# Side-chain changes in a minibinder designed against Tim13

The target was mitochondrial import inner membrane translocase subunit Tim13.

Target sequence: MSDSTSETVKKAIIKQVLIESQSANARTLMEKIGENCFTSCVPKPGSSLSNSEKTCVTQCTEKYMAAWNVVNTTYLRRIQQEMGNQ

Starting binder sequence: MSEEEKKIDKSEFNFFVAMMGDVLKEVIKKNAKNPYRAKVMIHIADVMIEVFKKKLEETDDEDKKEGFEYVIKELEKVKKELQ

Computed backbone of the complex, before any changes:
């Protein structure tokens, strides 16, 4: 009788942690993208972004987000195998 | 089905990254002090929001939907703080 209720509470706590983790992950990703795409697309600081700079930053951001997802998935899997499985 | 197989869940990955993200919050605050960098970060946030909105429309997984919605809200808050 208690296992079903305990599992439900556990899932709710994990969901809450997931939501908070995704928020911090997005801020970290945003900063990484900013540093990498600044160097590539905006070498001369100005008062505003030109249309060509905006396009470059957009494409850079989209490509970096795709690469970031692949790297993070691979990295986490390796860490978990080293820490939890072996 | 063992408990260890559930350890590889992508939600656990996001928790690990969040711990590192707390350390990097100060870097975000430094960018807010520079108006030019703040404008670029606002544009980056807009692009990220668009990507996450697409992912939100493409998934049927309720946990992923809630995660994407939360991330979008947080990115909008970051934009507001940088303005």
């Amino acid at each position: 009788m208690s296992d079903s209720t305990s599992e439900t509470v556990k899932k709710a706590i994990i969901k809450q942690v997931l939501i908070e983790s995704q928020s911090a992950n997005a801020r970290t990703l945003m900063e990484k993208i900013g540093e990498n795409c600044f160097t590539s697309c905006v070498p001369k600081p100005g008062s505003s972004l030109s249309n060509s700079e905006k396009t470059c930053v957009t494409q850079c951001t989209e490509k970096y987000m795709a690469a970031w997802n692949v790297v993070n998935t691979t990295y986490l899997r390796r860490i978990q195998q080293e820490m939890g499985n072996q | 089905m063992s408990e260890e197989e559930k350890k590889i869940d992508k939600s656990e990955f996001n928790f690990f990254v969040a711990m590192m993200g707390d350390v990097l919050k100060e870097v975000i605050k430094k960018n807010a002090k520079n108006p030019y960098r703040a404008k670029v970060m606002i544009h980056i946030a807009d692009v990220m929001i668009e990507v996450f909105k697409k992912k939100l429309e493409e998934t049927d997984d309720e946990d992923k939907k809630e995660g994407f919605e939360y991330v979008i809200k947080e990115l909008e808050k970051v934009k507001k703080e940088l303005q």

All structures and outcomes were predicted by computation, with nothing measured in the laboratory.

## Variant 1

With binder Glu12 changed to Pro, the predicted interaction was roughly preserved. The starting design could not be reliably placed on the target, and Pro12, in helix 2, only grazed target Leu76, Ile79 and Gln80. The starting design remained the baseline.

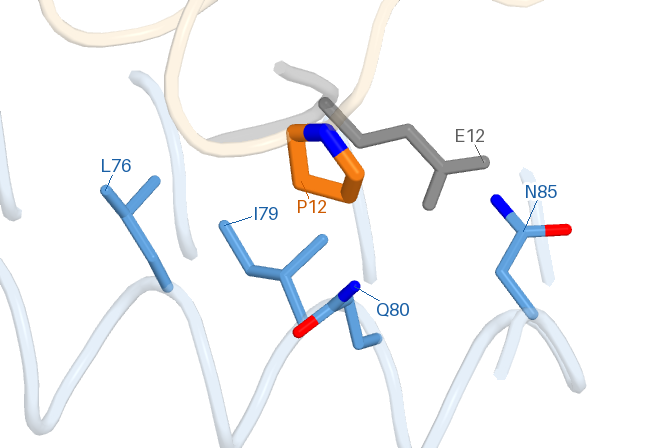
Glu12 (gray) to Pro (orange) near target Leu76, Ile79, Gln80 and Asn85 (blue), with the old binder overlaid on the new pose. Dashes in these pictures mark polar contacts in a single prediction; the description keeps to bonds found in a majority of the models.

## Variant 2

The Glu66 to Arg variant was predicted to bind less tightly than the baseline. The change reversed a charge in binder helix 4, but neither design had a dependable pose to explain the result.

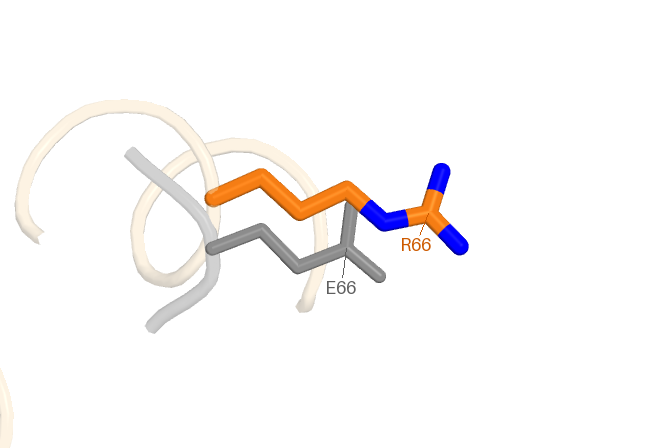
Glu66 to Arg, with no target residue nearby.

## Variant 3

Changing Ala45 to Gly and Val78 to Gly was expected to weaken binding. Placement remained uncertain, though flexible glycines may have destabilized binder helices 3 and 4.

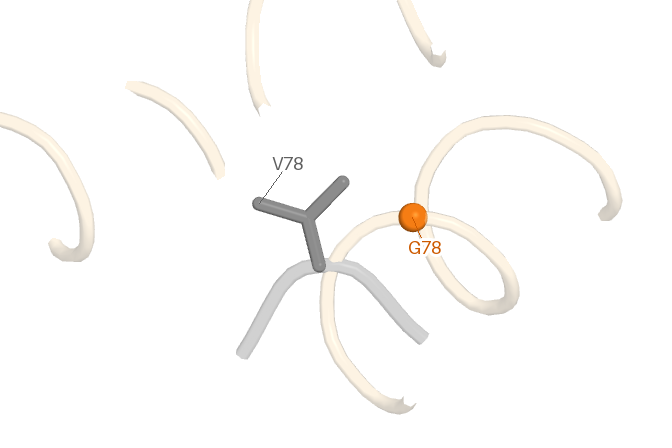
Val78 to Gly, with no target residue nearby.

## Variant 4

Bearing Met48 to Asp and Val78 to Ile, the binder was modelled as binding less strongly. These changes in helices 3 and 4 gave no reliable contacts to interpret.

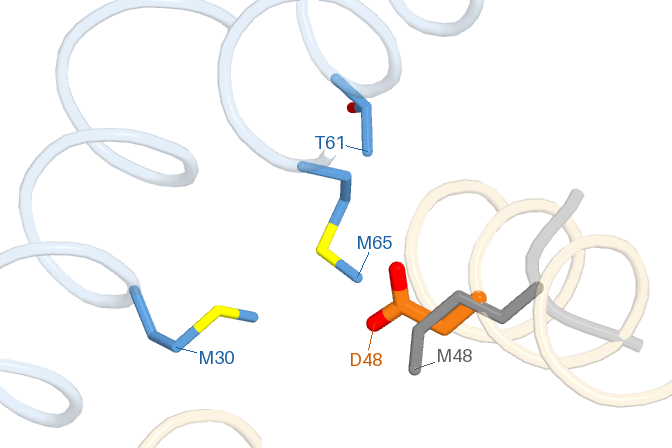
Met48 to Asp, with target Met30, Thr61 and Met65.

## Variant 5

The variant combining Met20 to Gln and Val51 to Ile was predicted to bind far better. A defined pose emerged, with binder Gln20 (helix 2) against target Trp68 and binder Ile51 (helix 3) against target Glu62 and Met65. The larger isoleucine may have filled space beside the methionine, although neither change was tested alone. Both entered the baseline.

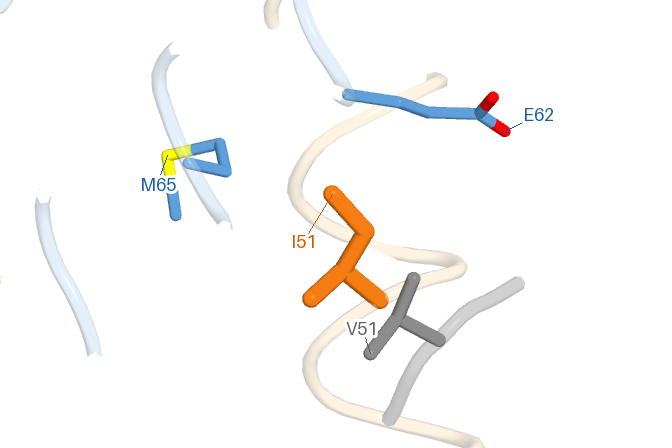
Val51 to Ile, with target Glu62 and Met65.

## Variant 6

Asp9 to Met with Phe16 to Gln underperformed the new baseline in the prediction. Binder loop position 9 made no persistent contact before or after. In helix 2, Phe16 had rested on target Gln22, whereas Gln16 hydrogen-bonded to target Ser21 in a shifted pose.

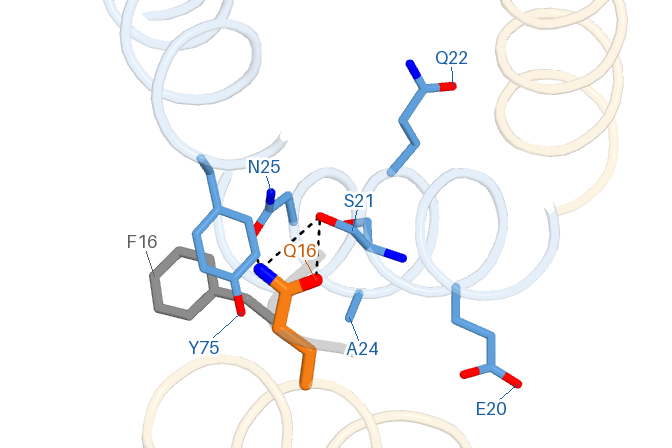
Phe16 to Gln, with target residues including Ser21 and Gln22.

## Variant 7

In the Ser2 to Thr and Phe16 to Gln variant, the computed interaction was weakened. Binder loop position 2 stayed unengaged. The binder moved, and position 16 traded packing against target Gln22 for a hydrogen bond to target Tyr75, possibly a poor replacement for aromatic bulk.

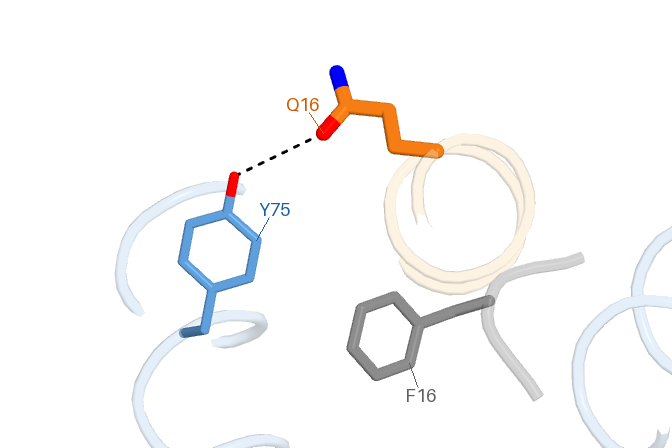
Phe16 to Gln, with target Tyr75.

## Variant 8

Taken alone on this baseline, Glu12 to Pro was predicted to make binding far less tight. Binder Glu12 had no lasting contact, while Pro12 met target Ile79 in an altered pose. Proline may have distorted helix 2, which perhaps mattered little in variant 1 because there was no defined interface to lose.

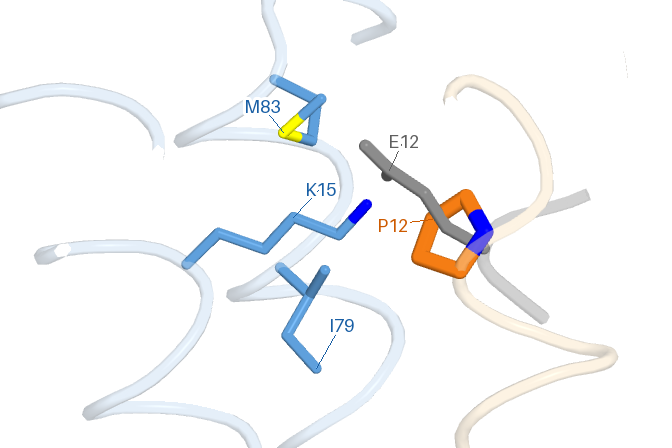
Glu12 to Pro, with target Lys15, Ile79 and Met83.

## Variant 9

Changing Phe13 to Asp and Phe16 to Tyr was expected to weaken binding. Binder position 16 left target Gln22, and neither new helix 2 residue held a contact. The shifted pose added a salt bridge from binder Glu74 to target Arg27, apparently too little to compensate.

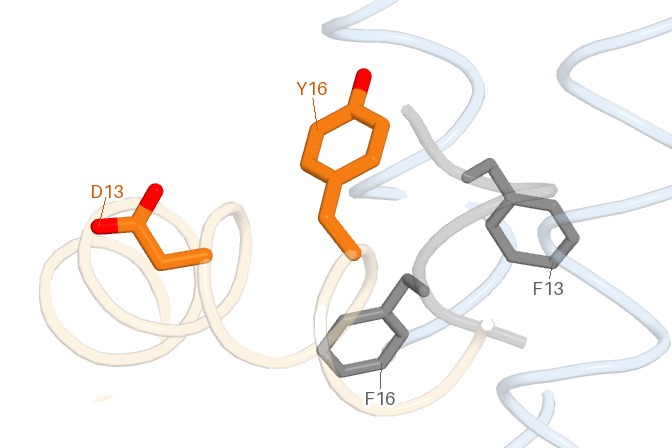
Phe13 to Asp and Phe16 to Tyr, with no target residue nearby.

## Variant 10

Bearing His43 to Ile and Lys55 to Thr, the binder was predicted to bind far less strongly. In helix 3, His43 had touched target Leu49, Lys54 and Val57 and hydrogen-bonded to target Thr58 and the Lys54 backbone. Binder Lys55 had hydrogen-bonded to target Asn69. The variant had no reliable pose, plausibly because these polar anchors were removed, though their contributions were not separated.

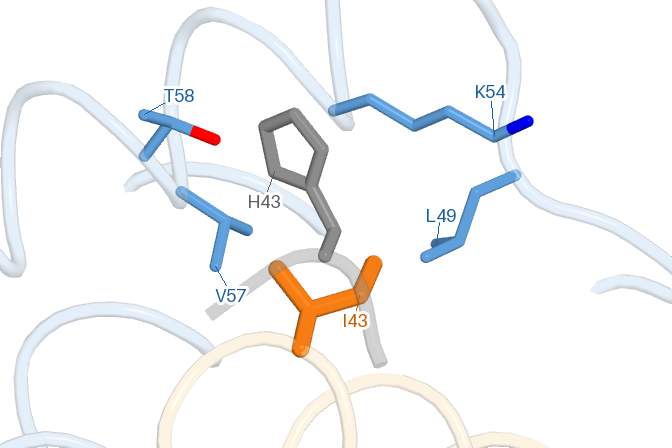
His43 to Ile, with target Leu49, Lys54, Val57 and Thr58.

## Variant 11

For Phe16 to Gln by itself, the prediction was poorer binding. Binder position 16 lost target Gln22 and found no stable partner. In the shifted pose, binder Met48, Val71 and Glu74 reached target Ala26, Gln22 and Arg27, respectively. Despite these gains the outcome worsened, suggesting that the ring helped seat the binder.

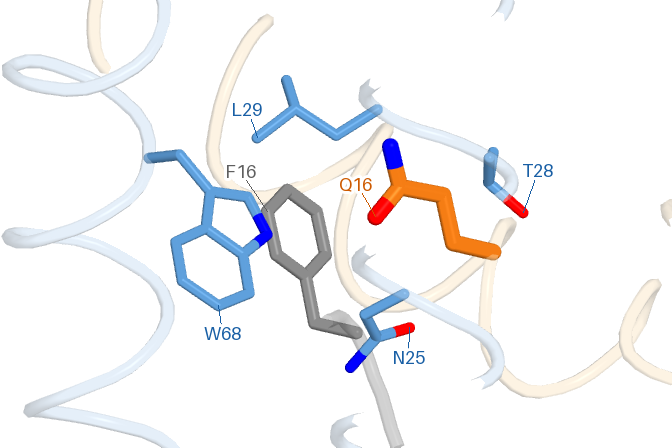
Phe16 to Gln, with target Asn25, Thr28, Leu29 and Trp68.

## Variant 12

Val23 to Ala fell below the baseline in predicted binding. Binder Val23, in helix 2, had spanned target Ser23, Ala26 and Arg27. Alanine kept only Arg27 as the pose moved, and was probably too small to cover this surface.

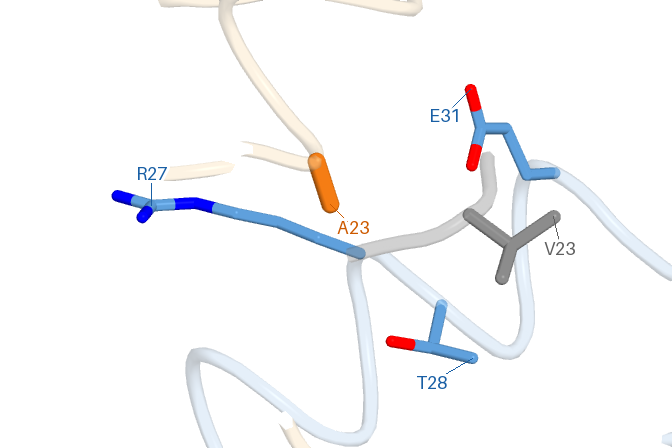
Val23 to Ala, with target Arg27, Thr28 and Glu31.

## Variant 13

In the Phe15 to Tyr and Val47 to Ala variant, the modelled interaction was weakened. As the pose shifted, binder position 15 (helix 2) kept target Ile19 but lost target Lys15. Binder position 47 (helix 3) retained target Thr58 and Thr61, and binder Met48 also reached Thr61. The contacts did not identify a clear cause.

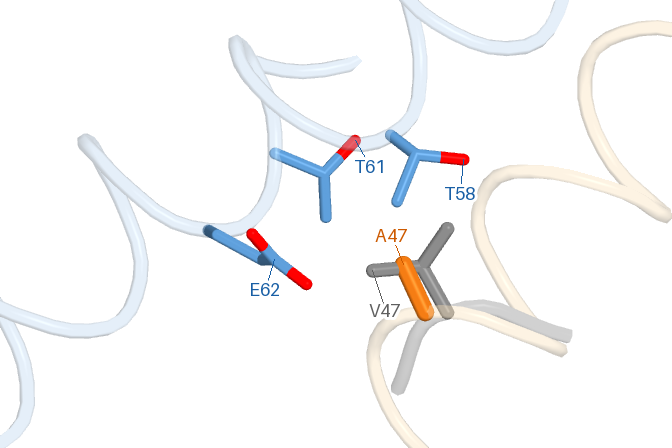
Val47 to Ala, with target Thr58, Thr61 and Glu62.

## Variant 14

The Glu12 to Arg and Phe16 to Gln variant was predicted to bind less tightly. In a displaced pose, binder position 12, previously free, met target Gln16, while binder position 16 moved from target Gln22 to Glu20. Given variant 11, losing the phenylalanine could suffice as an explanation.

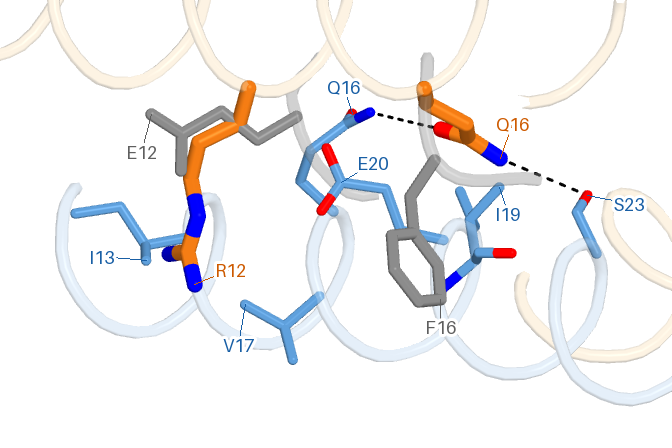
Glu12 to Arg and Phe16 to Gln, with target residues including Gln16 and Glu20.

## Variant 15

Changing Phe15 to Lys and Met48 to Tyr was expected to improve binding. Binder position 15 released target Lys15 and Ile19. In helix 3, position 48 kept target Ile33 and Met65 and exchanged Met30 for Thr61, a largely nonpolar patch that may suit an aromatic ring.

The pose shifted, bringing binder Glu4 against target Thr73 and Leu76 and into a salt bridge with Arg77. Binder Ile44 and Ile51 lost target Ile33 and Glu62, respectively. Both changes were carried forward, with their separate effects unresolved.

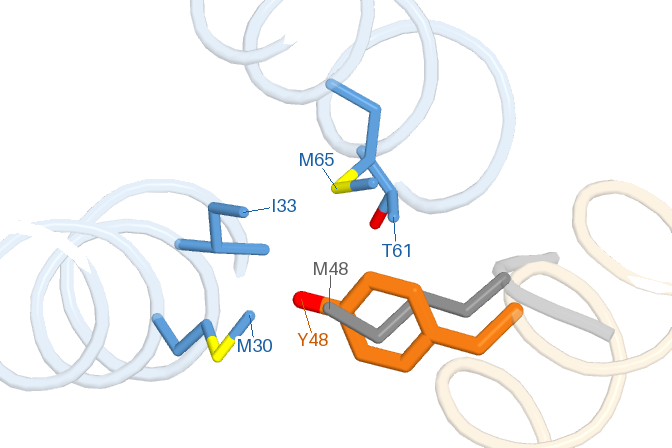
Met48 to Tyr, with target Met30, Ile33, Thr61 and Met65.

## Variant 16

Phe16 to Gln with Tyr36 to Leu fell far short of the new baseline in predicted binding. Binder Phe16 now lay against target Asn72, Tyr75 and Leu76, whereas Gln16 made only glancing contacts. Binder loop position 36 lost target Val42 and Gly46 but gained Leu49, and binder Glu4 lost its recent contacts. Removing either ring may have contributed.

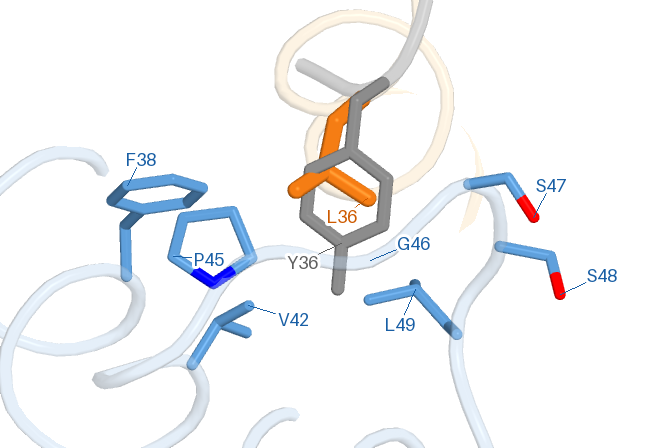
Tyr36 to Leu, with target residues including Phe38, Val42, Pro45 and Leu49.

## Variant 17

In the Leu24 to Met variant, the predicted interaction was greatly strengthened. Binder Leu24, in helix 2, had touched only target Met30. Methionine also reached target Met65, suggesting that its longer, flexible chain bridged the two target helices. Binder Asp9, Lys15 and Val40 gained target Met83, Ile19 and Val57, respectively, while binder Tyr36 lost target Phe38 and Val42. The change joined the baseline.

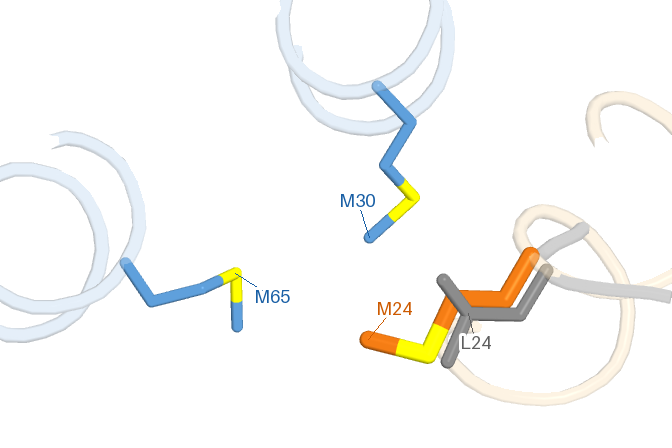
Leu24 to Met, with target Met30 and Met65.

## Variant 18

Bearing Asp9 to Asn and Ile44 to Leu, the binder was computed to bind far less strongly. Its loop position 9 lost target Met83, and position 44 (helix 3) kept target Ile33 but exchanged Val57 for Thr61. Despite some new packing elsewhere, binder Glu4 lost target Thr73 and Arg77, and binder Ile8 lost target Ile79. These conservative changes may have loosened the binder's N-terminal hold.

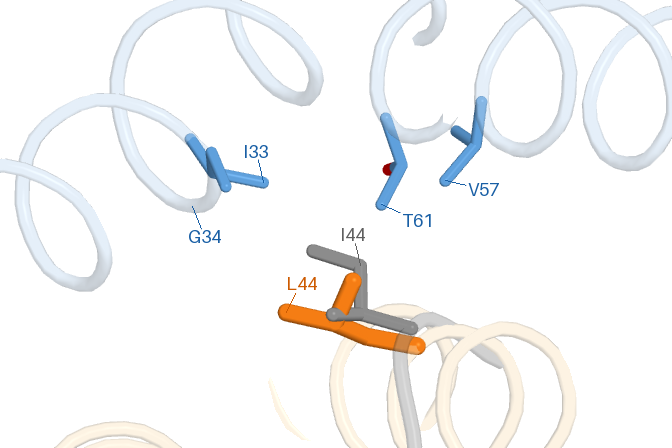
Ile44 to Leu, with target Ile33, Gly34, Val57 and Thr61.

## Final design and target preferences

Variant 17 was the best overall, with a confidently modelled interface and far better predicted binding than the start. It carried Phe15 to Lys, Met20 to Gln, Leu24 to Met, Met48 to Tyr and Val51 to Ile.

Final sequence: MSEEEKKIDKSEFNKFVAMQGDVMKEVIKKNAKNPYRAKVMIHIADVYIEIFKKKLEETDDEDKKEGFEYVIKELEKVKKELQ

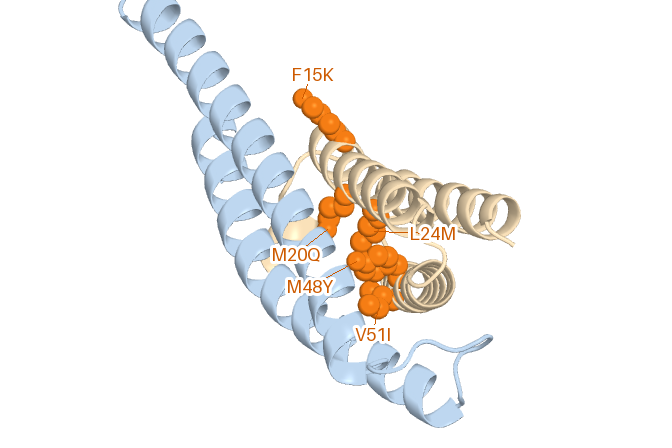
The final complex, with the target pale blue, the binder pale orange and changed side chains as orange spheres.

The predictions favored nonpolar coverage of target Ala26, Met30, Ile33, Val57 and Met65 by binder helices 2 and 3. Single changes supported methionine over leucine at binder position 24, valine over alanine at 23 and phenylalanine over glutamine at 16, which finally faced target Tyr75 and Leu76. Support for binder Ile44, Tyr48 and Ile51 came only from paired changes.

Around this core, the favored design had matched polar partners. Binder Gln20 hydrogen-bonded to target Trp68, and binder His43 to target Lys54 and Thr58. Binder Glu4, Glu12, Glu26, Lys30 and Arg37 formed salt bridges with target Arg77, Lys15, Arg27, Glu31 and Glu35, respectively.

The predictions disfavored proline in the docked helix 2, added helical glycines, smaller side chains at packed positions and joint removal of binder His43 and Lys55. New contacts in a shifted pose did not by themselves signal a better design.